Mutating a nanobody against the protein component of ribonuclease P

An arginine projecting from a beta strand was the landmark of this site, offering a binder both a positive charge to pair with and a long side chain to lean against. It belonged to the target, the protein component of bacterial ribonuclease P, an enzyme that trims precursor tRNAs. All structures and binding outcomes described here were predicted by computation, and none came from an assay.

Target sequence: MAVKENLPKYERICKENDIQLLFDKGEGFSVYPFRVVFLFRRDESRPVTCRLLVSVSKKRFHHAIKRNRVKRLIRESWRKNKAPLYEICQKDNISVDVALVYTATVIHSYEELFKKTQKVVHDLAKKYGSSHETHSKTAR

Starting nanobody sequence: QVQLVESGGGLVQPRGSLRLSCAASGFTFRNLDVSWYRQAPGKEREMVSTIIPFEDKTNYSDSVKGRFTISRDNAKNTVYLHMNSLKPEDTAVYYCNADYGLSDPWGQGTQVTVSS

Structure prediction before any mutation:
Amino acid sequence: MAVKENLPKYERICKENDIQLLFDKGEGFSVYPFRVVFLFRRDESRPVTCRLLVSVSKKRFHHAIKRNRVKRLIRESWRKNKAPLYEICQKDNISVDVALVYTATVIHSYEELFKKTQKVVHDLAKKYGSSHETHSKTAR
Amino acid sequence: QVQLVESGGGLVQPRGSLRLSCAASGFTFRNLDVSWYRQAPGKEREMVSTIIPFEDKTNYSDSVKGRFTISRDNAKNTVYLHMNSLKPEDTAVYYCNADYGLSDPWGQGTQVTVSS
């Protein structure tokens, strides 16, 4: 099924326990201006879900209007770039939670955020493949 | 329950040193930005230092740069603030905070008093 470019509520991480699990158990890397934390999960009893958390700190942006603008730009960027990751999840019947933590103190352009989000999605796909490739090579 | 506990404050002479600790329970610092803030009486809480995970990149306010060092120990789930060359204006309650996208808890703080 083709990946739609929307971001419905079930693709957003909302529950505090889910967020805590993501940051406790997830792996992380940086693609400026993002800190990326991610957790792949298998749960054969439930449909595959691929979910996003966007975090913009009050420490970096005191005004809610600016924080909401940054969040909207990041979500727009994610919607347009998420497909390769979601396709892996569907193919391999695996779920993923991803947090994009914004680490800059300025609001970057949509064009820059689009490119960086594309790199994030590529790097996530690469890290998934490396983990499963490494595991396959050592299983005998 | 997630908790942050600051410790290591106390009374110290000018030009002295202290090491503050921030220990987390119920969650881990590994993937989180951790910051130290301080609040002097009658003043707004201000950022002192932040440590960013992975490459352990650090940031400091101008008022403490060169004198304070932030570090983390993921094995102990603890972040430290090493404070050197302390001045009376460093007197404040020091707080740590970990930021992961919700209203995260603040600790109770630890008092640092630099006598003059």
């Amino acid at each position: 099924m083709a990946v739609k470019e929307n971001l419905p509520k079930y693709e957003r991480i909302c529950k505090e326990n889910d967020i805590q699990l993501l940051f406790d158990k997830g792996e992380g890397f940086s693609v400026y201006p993002f800190r990326v934390v991610f957790l792949f999960r298998r749960d054969e009893s439930r449909p595959v879900t691929c979910r996003l958390l966007v975090s913009v700190s009050k420490k970096r942006f005191h005004h809610a209007i600016k924080r909401n603008r940054v969040k909207r730009l990041i979500r727009e960027s994610w919607r347009k770039n998420k497909a390769p990751l979601y396709e892996i999840c569907q193919k391999d019947n695996i779920s993923v939670d991803v947090a994009l933590v914004y680490t800059a103190t300025v609001i970057h352009s949509y064009e820059e955020l689009f490119k960086k989000t594309q790199k994030v999605v590529h790097d996530l796909a690469k890290k998934y493949g490396s983990s499963h490739e490494t595991h396959s090579k050592t299983a005998r | 329950q997630v908790q942050l506990v600051e410790s290591g404050g106390g009374l110290v002479q000018p030009r002295g040193s202290l090491r503050l600790s921030c220990a987390a329970s119920g969650f881990t610092f590994r993937n989180l930005d951790v910051s130290w803030y301080r609040q002097a009486p009658g003043k707004e809480r201000e950022m002192v230092s932040t440590i960013i995970p992975f490459e352990d990149k650090t940031n400091y306010s101008d008022s403490v740069k060169g004198r304070f060092t932030i570090s983390r120990d993921n094995a102990k789930n603890t972040v430290y603030l090493h404070m050197n060359s302390l001045k009376p204006e460093d007197t404040a309650v020091y707080y740590c905070n970990a930021d992961y996208g919700l209203s995260d808890p603040w600790g109770q703080g630890t008092q640092v008093t630099v006598s003059s």

Residues are numbered sequentially along each chain, without an antibody numbering scheme. The arginine was target R35, on a sheet that also included F29, V37, L53 and S55. To one side lay a helix bearing I19, F23 and D24, and to another a basic loop containing S57, K58, K59 and R60. In the starting model, binder D33 formed salt bridges with target R35 and R60, while the nanobody's three binding loops, CDR1 to CDR3, spread over the surrounding surface. Each variant was made from the working design, the best sequence up to that point, and compared with it.

The first variant was N31D/N97E, and its predicted outcome was a large loss of affinity. Binder N31, in CDR1, had hydrogen-bonded to the backbone of target F23 and G26 and rested on V37. Binder N97, in CDR3, had hydrogen-bonded to target K59. The variant could not be placed reliably on the target. An amide can donate hydrogen bonds, whereas a carboxylate only accepts them and is costly to bury. That may have mattered at position 31, but either mutation could have been responsible.

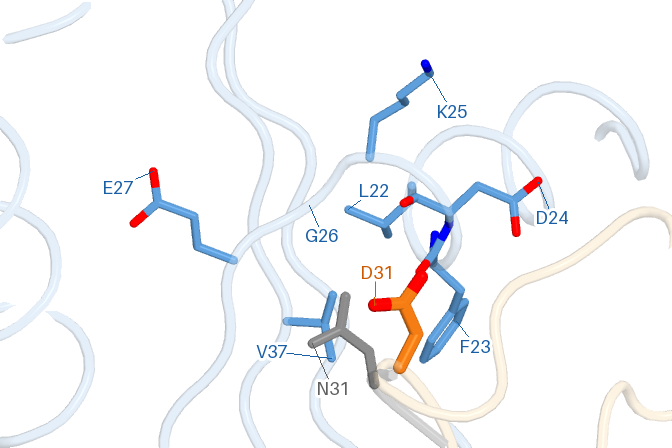
Binder N31D near target F23, G26 and V37, with the old side chain in gray, the new one in orange and target residues in blue. These views use one predicted model apiece and draw its polar contacts as dashes; the text goes by what most predictions agree on, which may be fewer bonds.

S35D/L102M appeared in the model to have essentially no effect on binding. Binder S35, in CDR1, had hydrogen-bonded to target K59, and aspartate turned this into a salt bridge with some packing. In CDR3, methionine kept the leucine's contact with target I19 and also reached E16. Extra contacts need not add affinity, since charged groups give up water in order to pair. The working design was kept.

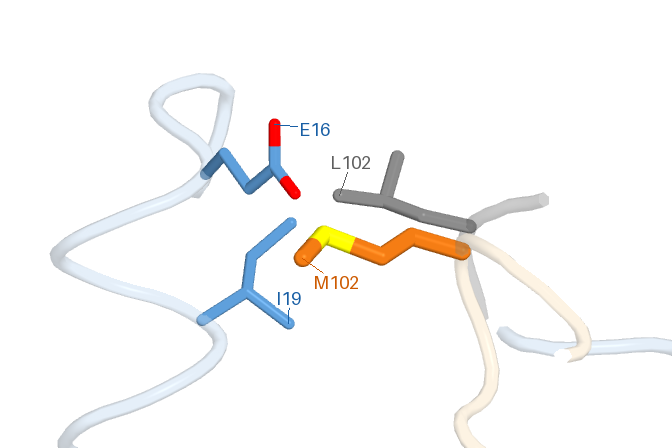
Binder L102M beside target E16 and I19.

The variant carrying N31S/P53R/N97E was predicted to underperform the working design by a wide margin, and it yielded no dependable complex. Besides changing both asparagines again, it replaced the CDR2 proline that lay against target R35. An arginine there might have been repelled, although this combination could not isolate the cause.

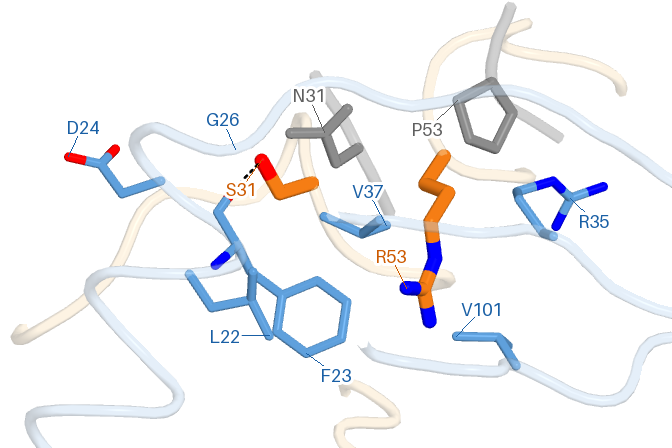
Binder N31S and P53R with target residues including F23, G26, R35 and V37.

Following F54A/Y100I, computed binding was sharply reduced. Binder F54, in CDR2, had covered target G28, F29 and R35, while Y100, in CDR3, had only grazed I19 and F23. No trustworthy pose remained. Alanine cannot cover the area of an aromatic ring, making F54A the likelier cause, though it was never tried alone.

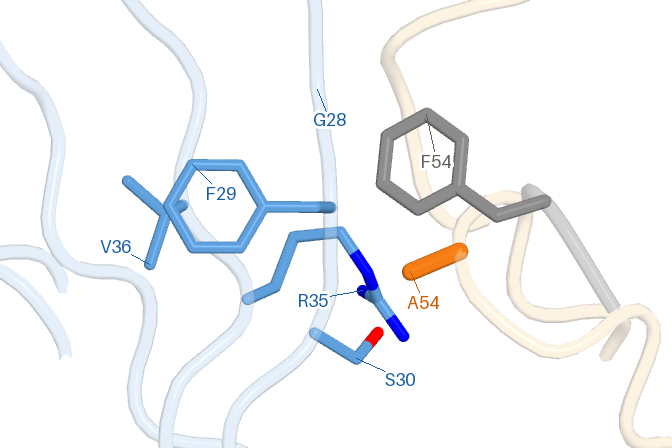
Binder F54A near target G28, F29 and R35.

All told, the L32A/D99K/Y100K variant was expected to bind far more weakly, and its position on the target was uncertain. It shortened the CDR1 leucine that rested on target F23, removed the CDR3 aspartate that hydrogen-bonded to S57, and again replaced binder Y100. Adding lysines near the target's basic loop plausibly caused repulsion, but the individual effects could not be separated.

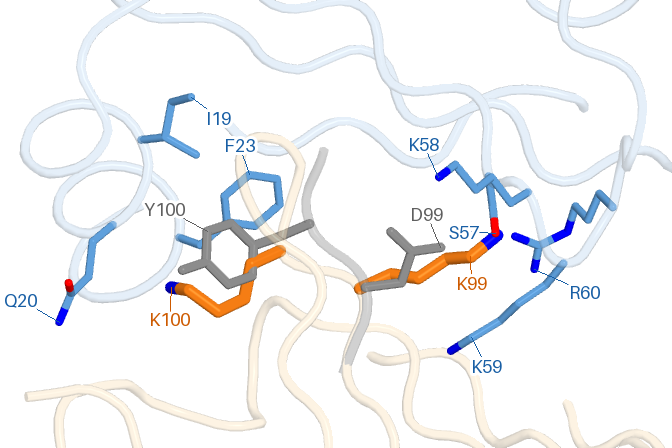
Binder D99K and Y100K with target I19, F23 and the loop from S57 to R60.

Predicted binding strength for L102N seemed level with that of the working design. The leucine had sat against target I19, whereas asparagine only brushed I19 and L53. Elsewhere, binder D104 gained a salt bridge with target K59, which may have offset the lost packing. Position 102 seemed tolerant in this background, and leucine was retained.

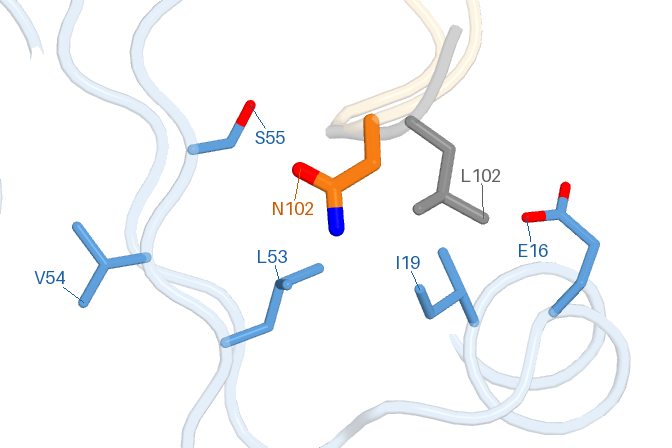
Binder L102N near target I19, L53 and S55.

For P53Y, the predicted outcome was a large loss of affinity. The proline's contact with target R35 gave way to a model with no reliable binding orientation. Because this was a single mutation, the effect could be assigned to position 53. Proline is compact and restricts the backbone, so a bulky replacement may have crowded the target or reshaped CDR2. Either explanation would also fit the earlier variant containing P53R.

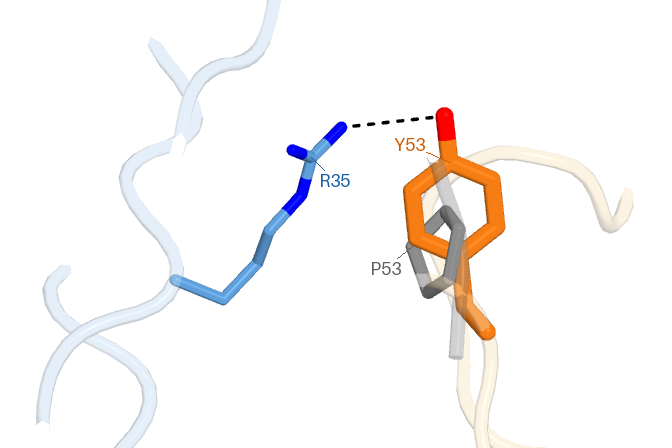
Binder P53Y beside target R35.

I52Y appeared to make little difference to modelled binding. This CDR2 isoleucine had only skimmed target R35, and tyrosine made similarly faint contact with R35 and R60. Target K59 gained a salt bridge with binder D99 but lost its packing against Y37, in the binder's framework. The larger ring apparently found nothing substantial to hold, and the working design stayed as it was.

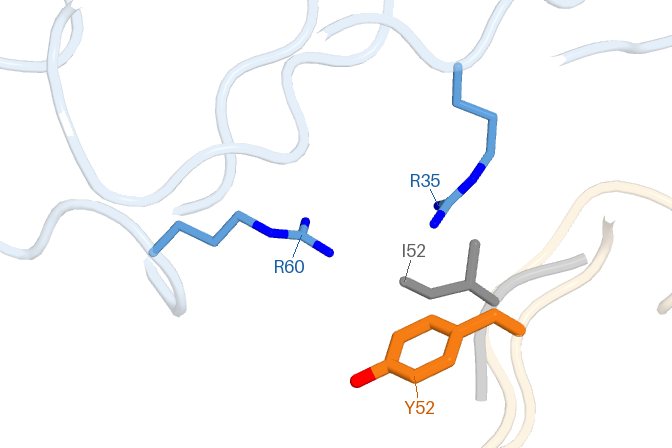
Binder I52Y near target R35 and R60.

The variant carrying L32N/E55D/D99H was predicted to outperform the working design. In CDR3, binder D99 had hydrogen-bonded to target S57, whereas histidine lay against S57 and hydrogen-bonded to S55. Nearby, binder Y100 gained a hydrogen bond to target D24, and binder L102 settled onto L53 and S55. The other mutations made little contact. Binder N32 gave up the leucine's packing for a light touch on target F23 and R35, and binder D55, in CDR2, grazed target S30 where glutamate had had no steady partner.

Histidine combines a flat ring with hydrogen-bonding nitrogens, which may have helped seat CDR3 on this partly polar surface. No single mutation could take the credit, however, and all three were carried into the new working design.

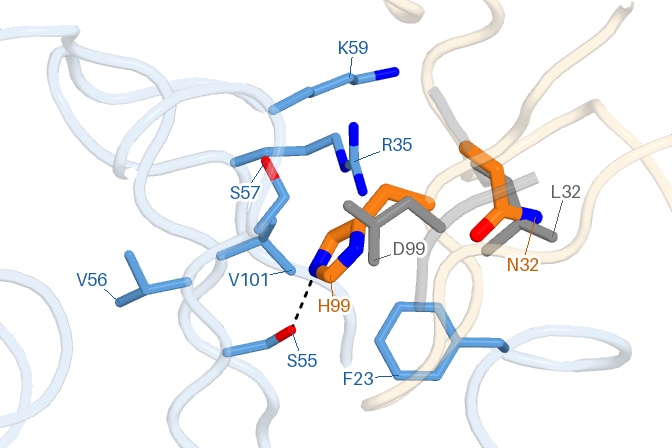
Binder D99H and L32N with target residues including F23, R35, S55 and S57.

Following D104E, predicted binding was enhanced. The CDR3 aspartate had hardly reached target S57 and K58. Glutamate lay against both, hydrogen-bonded to S57 and the backbone of K58, and formed a salt bridge with K59. Binder H99 also gained contact with target V101, although binder S35 lost its hydrogen bond to K59. The charge was unchanged, so the benefit probably came from reach, with the extra methylene bringing the carboxylate up to the basic loop. D104E joined the working design.

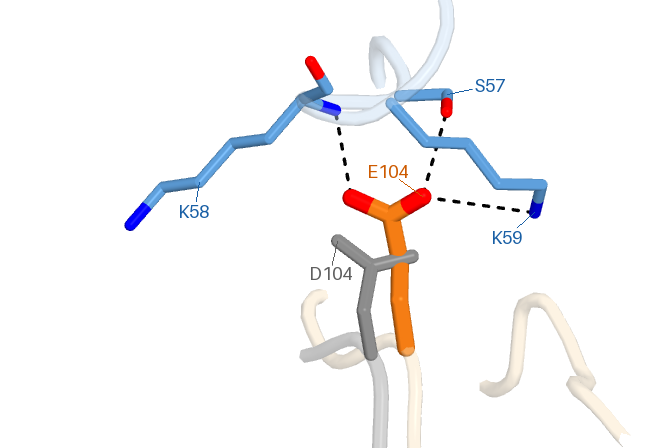
Binder D104E beside target S57, K58 and K59.

On balance, the N31I variant was expected to bind no differently. Isoleucine lacked the asparagine's hydrogen bonds to the backbone of target F23 and G26, but it nestled against F23 and V37, and its own backbone hydrogen-bonded to R35. Hydrophobic packing seemed to compensate, so losing those side-chain hydrogen bonds was unlikely to be the whole explanation for the earlier N31D and N31S variants. Asparagine stayed.

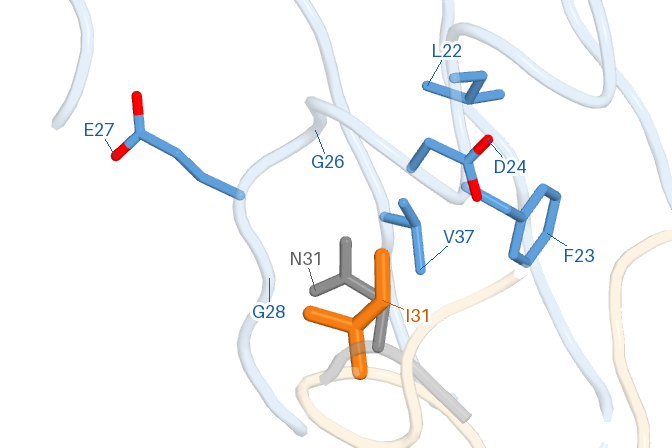
Binder N31I among target residues including F23, G26 and V37.

Computed binding strength for F29L/R30K seemed higher than for the working design. Both positions were in CDR1. Binder residue 29 had no steady target contact before or after. Binder R30 had hydrogen-bonded to the backbone of target D24 and G26, and lysine kept only the bond to G26. The contacts did not explain the gain. Both mutations were carried forward.

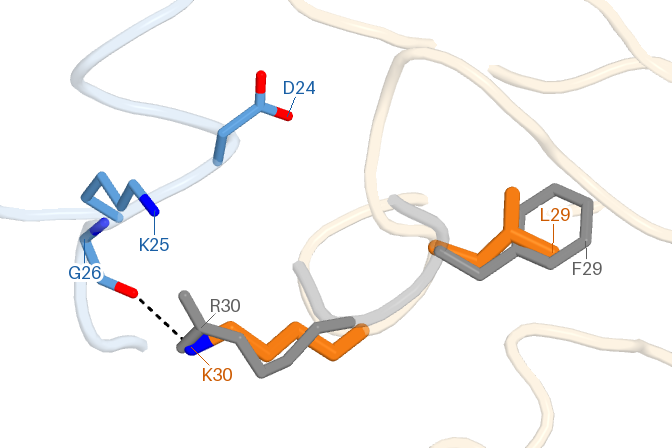
Binder F29L and R30K, with target D24, K25 and G26.

For N32E, the predicted outcome was a large loss of affinity. The asparagine had lightly touched target F23 and R35. Glutamate formed a salt bridge with R35, but neighbouring binder D33 lost its packing against that arginine. Adjacent acids may have competed for one partner, or the new charge may have been poorly hydrated close to target F23. An attractive new contact can thus come at the expense of an established one. N32 was retained.

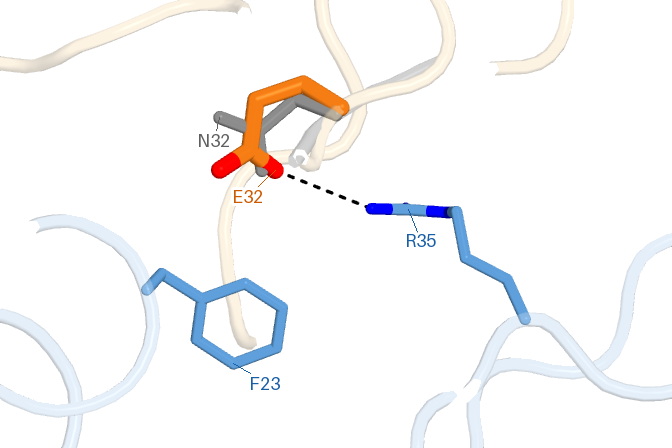
Binder N32E near target F23 and R35.

N31R/I52H/G101Y appeared to impair modelled binding severely, leaving no credible pose. Binder N31 had been fitted against target F23, G26, R35 and V37, and binder I52 by then rested on T103. In CDR3, binder G101 had hydrogen-bonded through its backbone to target S55. Arginine and tyrosine added considerable bulk at points of close approach, so crowding was plausible, but no one mutation could be blamed.

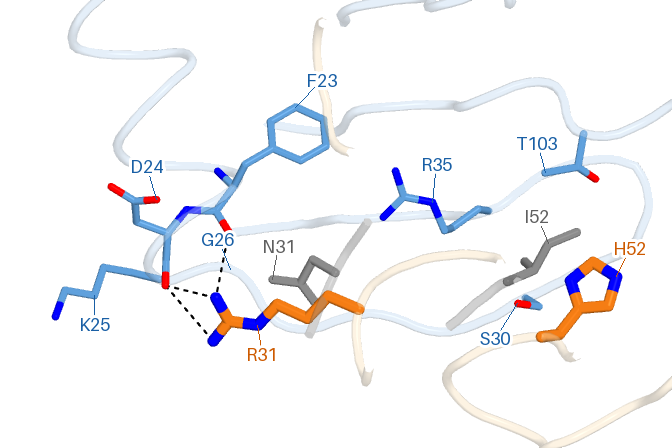
Binder N31R and I52H with target residues including F23, G26, R35 and T103.

The variant carrying H99T was predicted to underperform the working design. The histidine had lain against target S55, V56, S57 and V101, with a hydrogen bond to S55 and another from its backbone to R35. Threonine barely reached S57, and binder E104 lost its own hydrogen bond to that serine. A short, branched side chain apparently could not fill the ring's place. This single change supported a real role for H99, which was kept.

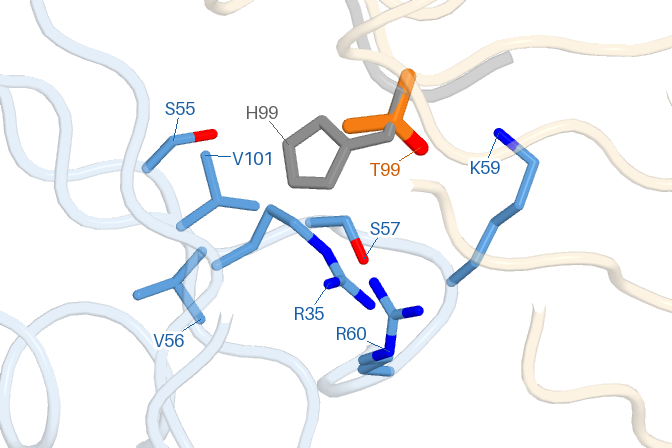
Binder H99T with target residues including S55, V56, S57 and V101.

Following T50S/D55R/G101N, computed binding was greatly reduced, and the complex could not be modelled with confidence. In CDR2, binder T50 and D55 had only brushed target R60 and S30, respectively. D55R reversed a charge facing a basic protein, while G101N added a side chain where the binder's backbone met target S55. Both variants that replaced this glycine fared badly, suggesting a need for its small size or flexibility, although each carried other mutations.

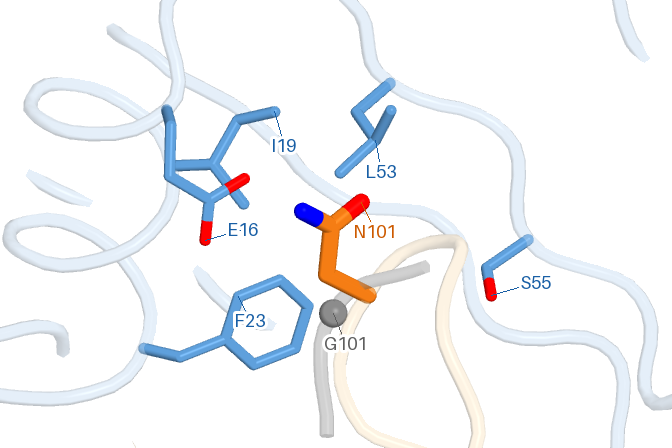
Binder G101N near target I19, F23, L53 and S55.

The best design overall carried F29L/R30K/L32N/E55D/D99H/D104E. It was predicted to bind far better than the starting nanobody, with a confidently modelled interface.

Final nanobody sequence: QVQLVESGGGLVQPRGSLRLSCAASGFTLKNNDVSWYRQAPGKEREMVSTIIPFDDKTNYSDSVKGRFTISRDNAKNTVYLHMNSLKPEDTAVYYCNAHYGLSEPWGQGTQVTVSS

In this model, binder E104 still held target S57 and the backbone of K58, but its salt bridge with K59 was no longer seen. That lysine was engaged by binder N97 and Y37.

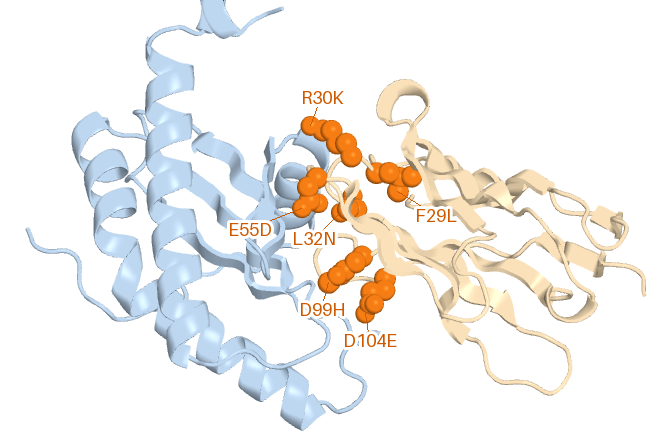
The whole final complex, with the target in pale blue, the binder in pale orange and side chains that differ from the start as orange spheres.

The predictions favored a binder that surrounded target R35 with an acid at position 33, a compact proline at 53 and probably an aromatic ring at 54. In CDR3, they favored histidine at 99 against target S55 to S57, and glutamate at 104, long enough to reach the basic loop. Between these, the best model used tyrosine at 100 against target F23 and D24, glycine at 101 next to S55, and leucine at the more tolerant position 102. Binder position 31 accepted either asparagine or isoleucine.

The clearest changes to avoid, according to the predictions, were tyrosine at binder position 53, glutamate at 32 and threonine at 99. Combinations that added positive charge or replaced binder G101, F54 or N97 also fared poorly, with less certain causes. Although the site was basic, extra negative charge was not enough to improve predicted binding, and the models favored side chains whose length and shape fitted without disturbing neighbouring contacts.